# Mutating a nanobody against a STAS domain-containing protein

The target is a STAS domain-containing protein from Bacillota.

Target sequence: MSEIKFKVIKDGNEKKYIPLIRKMLNRSLMEIKECLSNNGYIDICSLDNIDGLQHMNELIDELQKKGAEIVLYENDRVVETEFLKNILESHFDTERYLQETDDKVIEQD

Starting nanobody, numbered sequentially: QVQLQESGGGLVQPGGSLRLSCAASGFSIKEEYVYWVRQAPEKGLEWVSTILYDGDYKYYKDSVKGRFTVSRDNAKNTLYLQMNSLKPEDAAQYYCAAPFELGGRPRTYRGQGTQVTVSS

The two are predicted to dock like this:
Amino acid sequence: MSEIKFKVIKDGNEKKYIPLIRKMLNRSLMEIKECLSNNGYIDICSLDNIDGLQHMNELIDELQKKGAEIVLYENDRVVETEFLKNILESHFDTERYLQETDDKVIEQD
Amino acid sequence: QVQLQESGGGLVQPGGSLRLSCAASGFSIKEEYVYWVRQAPEKGLEWVSTILYDGDYKYYKDSVKGRFTVSRDNAKNTLYLQMNSLKPEDAAQYYCAAPFELGGRPRTYRGQGTQVTVSS
């Protein structure tokens, strides 16, 4: 099963990241602090969970705006953050294309 | 040593087709993912397509979807990009790329590229 997950590189600015992570992941303060201190995975999401991946990408973008350096993984392989953005671009276009075709068949309200 | 060598570029008319190849050595594409990027003159690098090793999942930039098909032949350790219905905006130097890790950070192997030109 393919998982997408990421870490924040320890940089001494973790207090800037904690409120954002807590807000977006709805996790306890203790869990977030331990994760940042121990270089743990901030978020983990199945490749098949497109809404979860979109949420993860938003969190990564917001962390990067605050100056965080992100390391992204596909399973245990380090990948560039563009990897996630490319998957989201492709996946939504595919889903939107198929859904639009179905909607045309049913559009006659 | 890891090497990626692209080939199959050339000059075609609008609406024509080309098949690009990327021969990999020093690693097995079955165990990695590989992708295509392109660069037109005076433009930055643009992602085109990715193929994942673990399920033949294929991803495409919106502007090439339905026209390009990425595939691989694991026995030949080669990645392919079939490009149909080519447009002038597809003209670019095309590169295949593969990730690797150095010091906990992502790095990229990239070949020398192959030129695709679309004109009458």

Every structure and binding effect described here is computed, not measured.

## CDR2 and CDR3

What happens when the nanobody receives p.Leu52His in CDR2 and p.Glu101Asp in CDR3?

Predicted binding is greatly reduced, so the starting design remains the incumbent. Leu52 originally rests against target Phe83, and Glu101 against target Val78. A more polar ring and a shorter side chain may suit these nonpolar partners poorly, but the candidate has no reliable pose to confirm this.

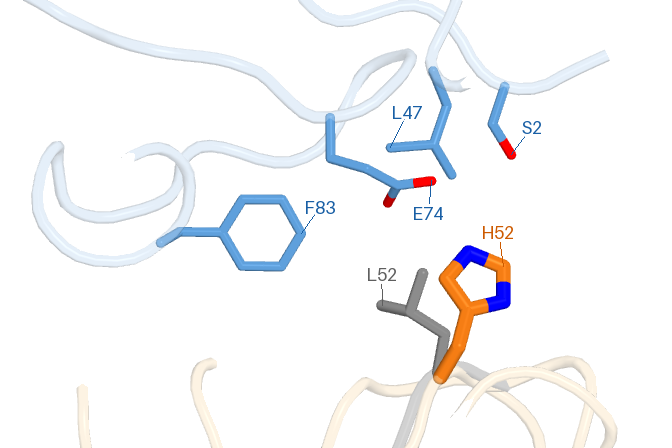
Mutation p.Leu52His is overlaid on the earlier pose, with the old side chain gray, the new one orange, and target residues including Glu74 and Phe83 blue. The close-ups each come from a single predicted structure, whose polar contacts are dashed; the text counts only contacts that most of the models share.

How do p.Pro99Asp and p.Arg105Lys, both in CDR3, fare?

The candidate scores far below the incumbent and cannot be placed confidently. Pro99 has no stable contact to lose, while Arg105 forms a salt bridge with target Glu69. Lysine keeps the charge but has less reach, and aspartate may be unwelcome near an acidic surface.

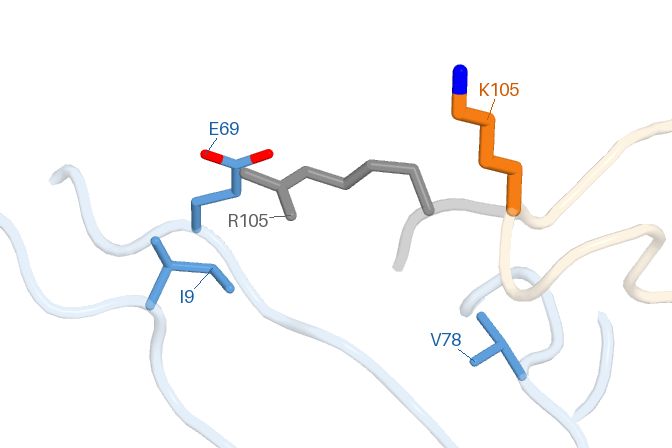
Mutation p.Arg105Lys is overlaid on the earlier pose beside target Ile9, Glu69 and Val78.

What follows from p.Tyr53Ser in CDR2 with p.Pro99Val in CDR3?

Predicted binding is greatly improved, and this candidate becomes the incumbent. Tyr53 lies against target Glu74 and Arg77, hydrogen-bonding to the former, whereas serine only grazes them. Val99, unlike proline, settles against target Val78, Val79 and Glu80.

The pose shifts: binder Tyr33 and Tyr35 reach target Glu80, and binder Glu32 trades its salt bridge with target Arg77 for a backbone hydrogen bond. Valine plausibly supplies hydrophobic contact while serine makes room, though their contributions cannot be separated.

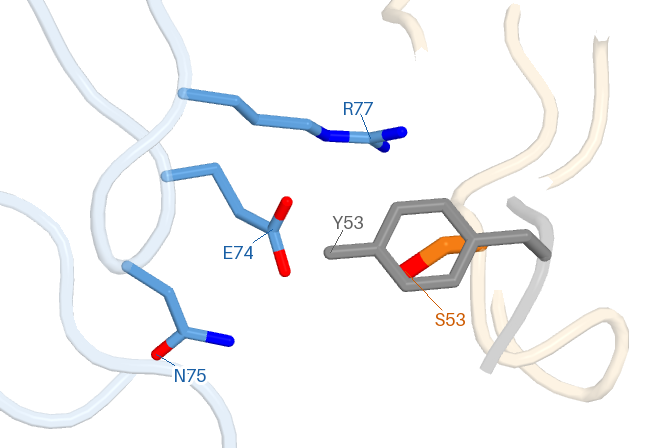
Mutation p.Tyr53Ser appears with target Glu74, Asn75 and Arg77.

## Aromatic residues across the loops

Where do p.Tyr35Asn in CDR1 and p.Phe100Leu in CDR3 leave the design?

It is far inferior by the score. Tyr35 leans on target Glu80, which the shorter asparagine scarcely reaches. Position 100 loses its faint touch on target Val78, and binder Glu101 lets go of target Tyr73. Thinner contact across both loops may explain the drop.

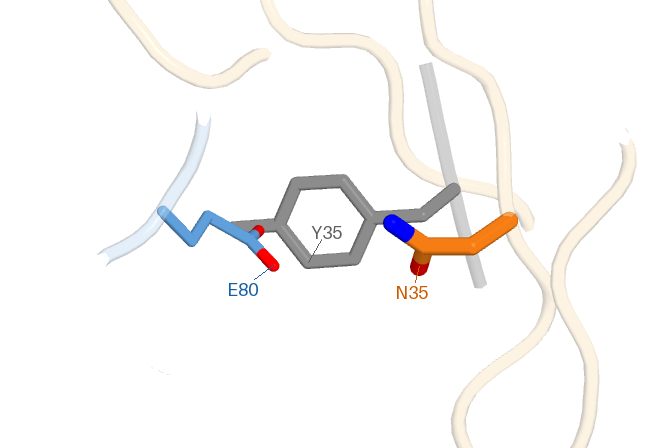
Mutation p.Tyr35Asn is shown beside target Glu80.

What is the effect of p.Tyr33Phe in CDR1 with p.Tyr59Asp in CDR2?

Predicted binding is sharply reduced, and no dependable pose emerges. In the incumbent, Tyr33 covers target Val79, Glu80 and Phe83, while Tyr59 meets Ile87 and Ser90 on a target helix. Putting a charge beside isoleucine could be costly, as could removing Tyr33's hydroxyl.

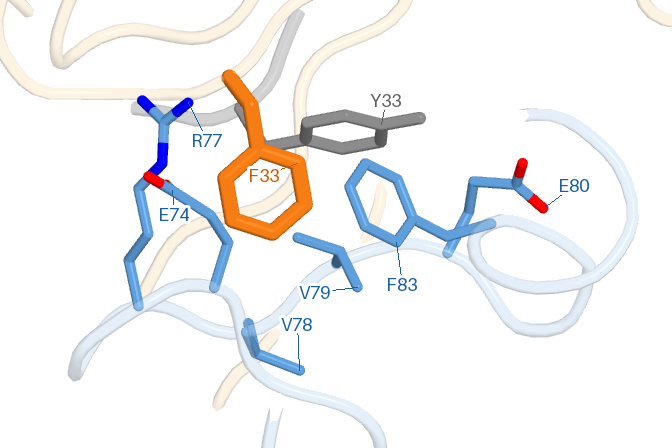
Mutation p.Tyr33Phe is overlaid on the earlier pose near target Val79, Glu80 and Phe83.

How does p.Tyr33Trp in CDR1 combine with p.Tyr57Ile in CDR2?

The pair scores below the incumbent. Tryptophan keeps Tyr33's three partners, while Ile57 retains target Leu47 but loses target Met1. Binder Tyr35 and Thr108 even gain hydrogen bonds to target Glu80, so the contacts do not clearly explain the decline.

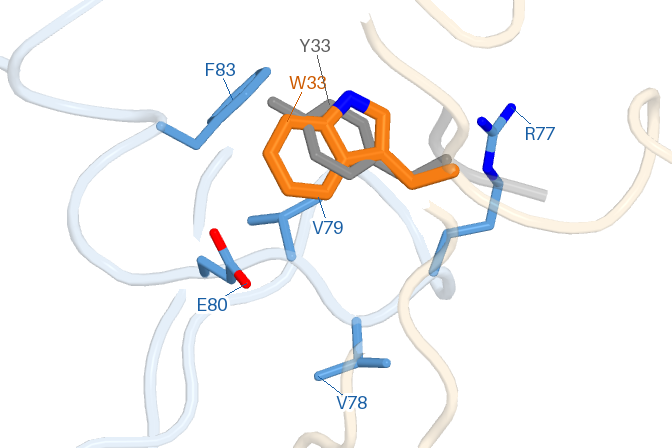
Mutation p.Tyr33Trp appears with target Val79, Glu80 and Phe83.

What do p.Phe100Leu and p.Leu102Glu do in CDR3?

Predicted binding is improved, and both mutations carry forward into the new incumbent. Position 100 still only brushes target Val78, and position 102 has no persistent contact before or after. Elsewhere, binder Tyr35 gains a hydrogen bond to target Glu80, and binder Asp54 forms a salt bridge with target Arg77 while approaching the like-charged target Glu74. The benefit seems indirect, perhaps arising from how the loop sits.

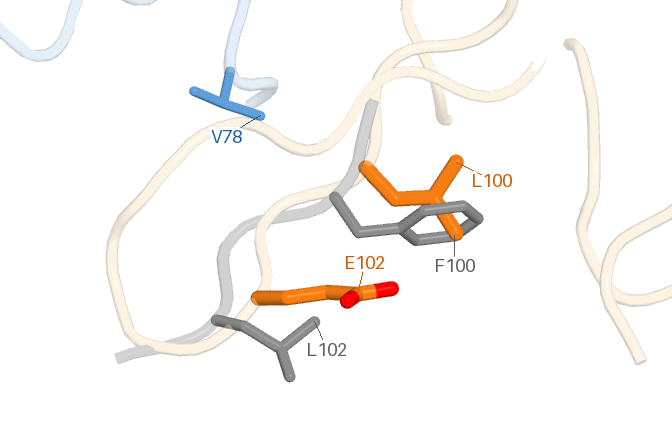
Mutations p.Phe100Leu and p.Leu102Glu are shown with target Val78.

## CDR2 and the neighboring loops

How does a candidate with p.Tyr57Arg in CDR2 and p.Pro106Asn in CDR3 compare?

It scores far below the incumbent. Arg57 keeps target Leu47 and adds a salt bridge to target Asp48, and position 106 still meets target Val78. However, the pose moves, breaking the bonds from binder Tyr35 to target Glu80 and binder Asp54 to target Arg77. Losing proline's rigidity may contribute.

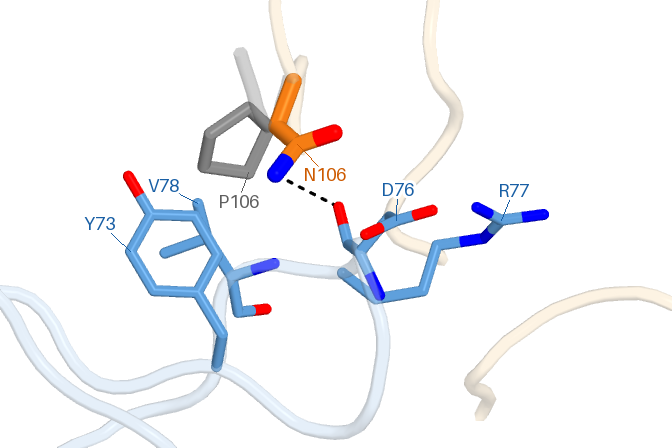
Mutation p.Pro106Asn appears near target Tyr73 and Val78, with the old binder overlaid on the new pose.

What comes of p.Tyr59Ile in CDR2 and p.Glu101Trp in CDR3?

Predicted binding is strongly reduced. Ile59 keeps target Ile87 and Ser90 and adds Asn86. Trp101 touches target Val71 and Val78 but gives up glutamate's hydrogen bond to target Tyr73. Binder Tyr35 also loses its bond to target Glu80, suggesting that added bulk does not replace these polar links.

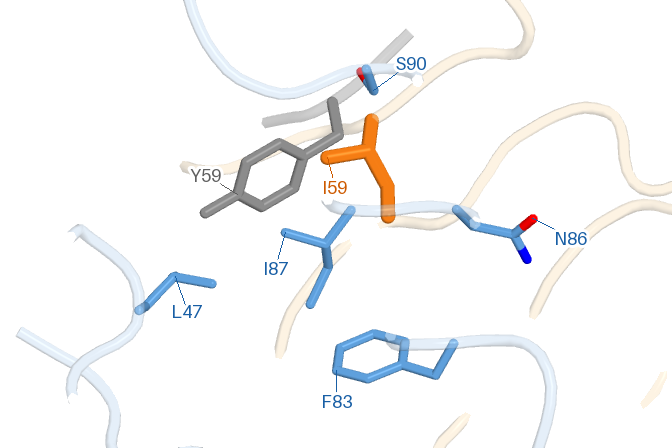
Mutation p.Tyr59Ile is drawn with target Asn86, Ile87 and Ser90.

What results from p.Glu32Arg in CDR1 with p.Asp54Glu in CDR2?

Predicted binding is essentially unchanged, and the incumbent stays. Position 32 hardly reaches target Arg77 with either charge. Glu54 surrenders aspartate's salt bridge to target Arg77 and hydrogen bond to target Asn75, but also escapes the like charge of target Glu74. These effects may cancel, so the bridge looks dispensable.

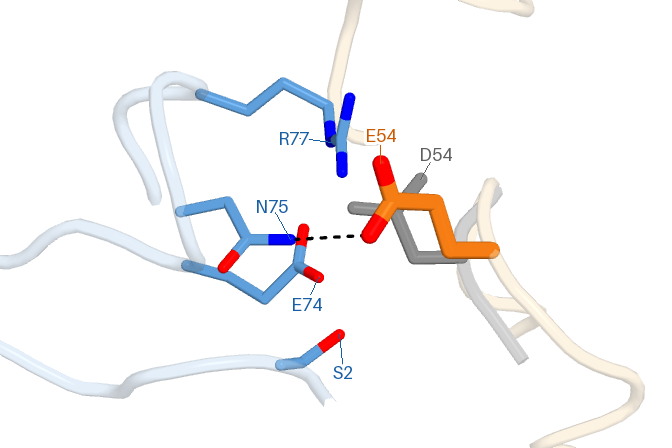
Mutation p.Asp54Glu appears beside target Glu74, Asn75 and Arg77.

## Around target Val78, Val79 and Phe83

How does CDR3 respond to p.Val99Leu and p.Leu100Ile?

By the score, the candidate is far inferior. Leu99 contacts the same target Val78, Val79 and Glu80, and Ile100 remains marginal. Binder Arg105 loses packing against target Glu69, and binder Asp54 loses its bridge. Altered size and branching might distort the loop, but the local contacts reveal no cause.

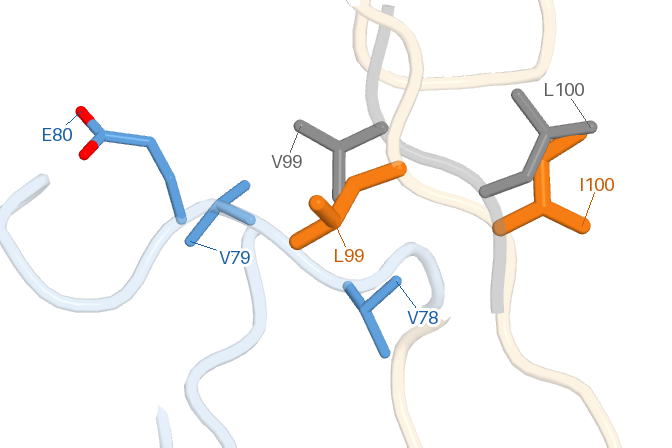
Mutations p.Val99Leu and p.Leu100Ile are drawn with target Val78, Val79 and Glu80.

What if p.Tyr33Phe in CDR1 accompanies p.Pro106Ala in CDR3?

Predicted binding is greatly reduced. Phe33 retains target Val79 and Phe83, but Ala106 nearly loses target Val78, and binder Tyr59 leaves target Ser90. The missing hydroxyl, the missing proline ring or both could be responsible.

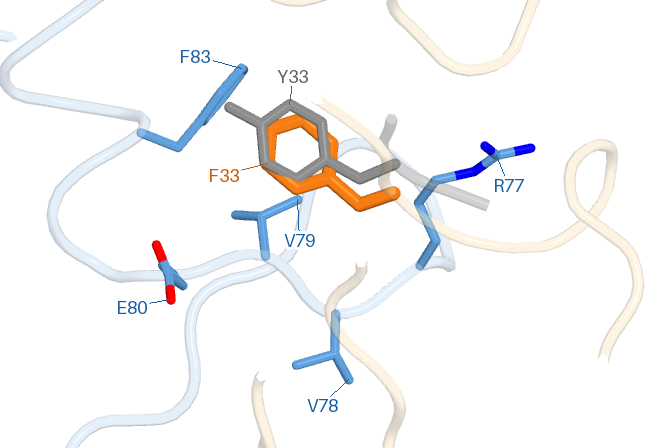
Mutation p.Tyr33Phe is shown near target Val79 and Phe83.

Where does p.Tyr57Leu in CDR2 with p.Pro106Thr in CDR3 stand?

This candidate scores below the incumbent. Leu57 only skims target Leu47, where tyrosine sits closely, while Thr106 preserves contact with target Val78. Binder Tyr35 and Thr108 both lose hydrogen bonds to target Glu80, which plausibly adds to the cost.

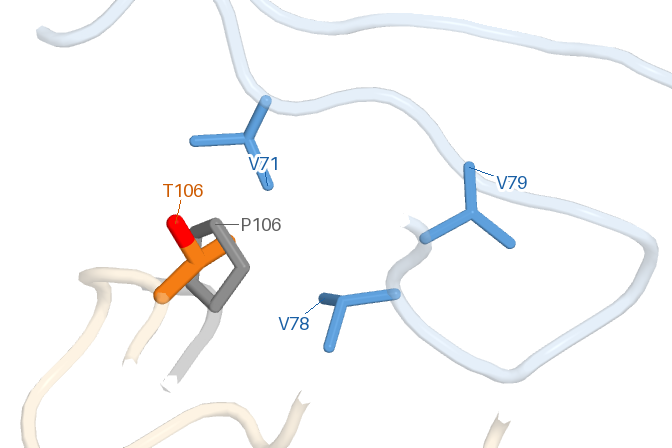
Mutation p.Pro106Thr appears with target Val71, Val78 and Val79.

What do p.Tyr33Gln in CDR1 and p.Asp56Met in CDR2 produce?

The result is inferior by the score. Gln33 still reaches target Val79 and Phe83, and position 56 remains without a lasting partner. Binder Val99 loses target Val78, and binder Glu101 its bond to target Tyr73. A flexible amide may support this nonpolar patch less well than tyrosine.

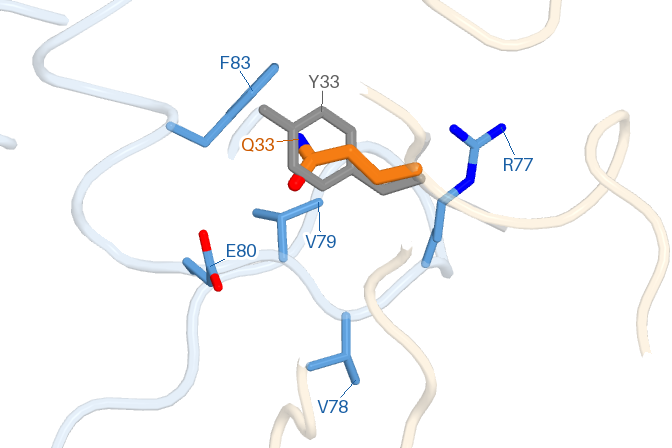
Mutation p.Tyr33Gln is drawn beside target Val78, Val79 and Phe83.

How do p.Tyr33Ile in CDR1 and p.Glu101Phe in CDR3 perform?

They score far below the incumbent, with no trustworthy pose. The mutations remove the ring facing target Val79 and Phe83 and the carboxylate bonded to target Tyr73. Hydrophobicity alone seems insufficient to replace the pair.

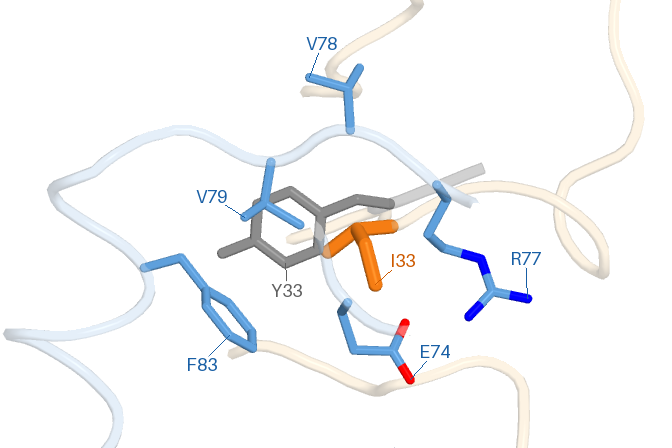
Mutation p.Tyr33Ile is overlaid on the earlier pose near target Val79 and Phe83.

## Around target Glu69 and Glu80

What happens with p.Tyr33Met in CDR1 and p.Arg105Asn in CDR3?

Predicted binding is heavily reduced, and the pose is uncertain. Methionine offers no flat ring to target Val79 and Phe83, and neutral asparagine cannot reproduce arginine's salt bridge to target Glu69. Either loss could matter.

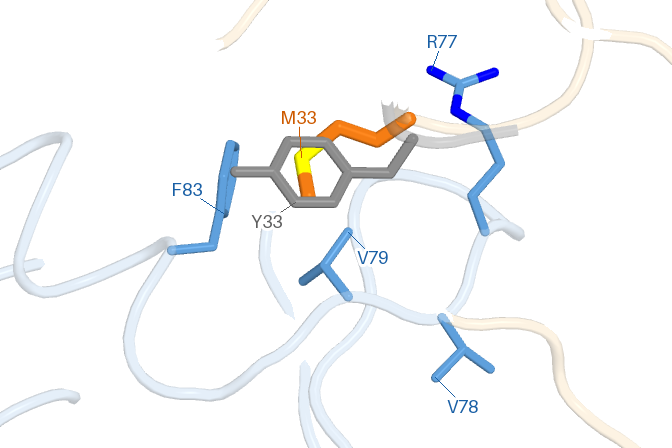
Mutation p.Tyr33Met appears with target Arg77, Val78, Val79 and Phe83.

How does p.Asp56Leu in CDR2 fare with p.Arg105Tyr in CDR3?

The candidate is much inferior by the score. Position 56 again makes no stable contact. Tyr105 rests on target Ile9 in place of arginine's salt bridge to target Glu69, and binder Asp54 loses its bridge too. Lost charge pairing is a plausible cause, although the earlier lysine candidate leaves open whether charge alone suffices.

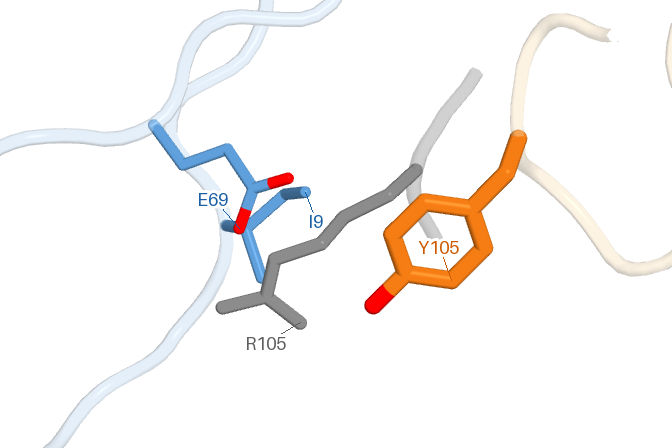
Mutation p.Arg105Tyr is shown with target Ile9 and Glu69.

What follows from p.Tyr35Arg in CDR1 and p.Lys58Asn in CDR2?

Predicted binding is reduced. Arg35 exchanges tyrosine's hydrogen bond to target Glu80 for a salt bridge, while position 58 has no regular partner in either form. Binder Thr108 loses its bond to that glutamate, and binder Asp54 its bridge. The new charge pair may disturb more than it contributes.

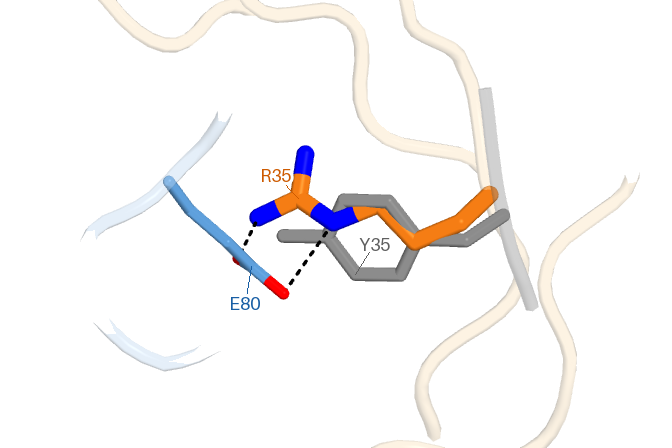
Mutation p.Tyr35Arg is drawn beside target Glu80.

## The whole interface

The best design overall carries p.Tyr53Ser, p.Pro99Val, p.Phe100Leu and p.Leu102Glu. It scores far above the start and has a confidently predicted interface.

Final sequence: QVQLQESGGGLVQPGGSLRLSCAASGFSIKEEYVYWVRQAPEKGLEWVSTILSDGDYKYYKDSVKGRFTVSRDNAKNTLYLQMNSLKPEDAAQYYCAAVLEEGGRPRTYRGQGTQVTVSS

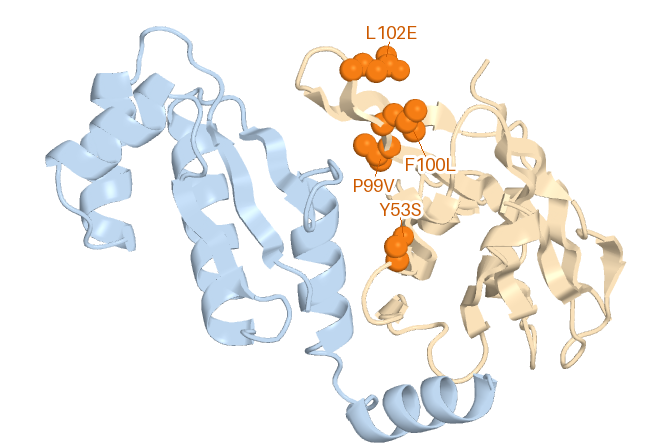
The final complex shows the target in pale blue and the binder in pale orange, with side chains that differ from the start as orange spheres.

The predictions favor a close fit over target Val78, Val79 and Phe83, supplied by the binder's compact Val99, rigid Pro106, aromatic Tyr33 and nonpolar Leu52. Around that patch, they favor hydrogen bonds from binder Tyr35 and Thr108 to target Glu80 and from binder Glu101 to target Tyr73, plus binder Arg105's salt bridge to target Glu69. Binder Tyr57 covers target Leu47, and binder Trp47 and Tyr59 lie along the target helix.

Because mutations come in pairs, individual preferences remain inferences. The predictions favor small Ser53 together with Val99, and Leu100 together with Glu102. They disfavor the candidates that replace the remaining contact tyrosines, enlarge Val99, remove Pro106, or substitute Glu101 or Arg105, and they give no net reward for a new salt bridge that comes with the loss of existing hydrogen bonds.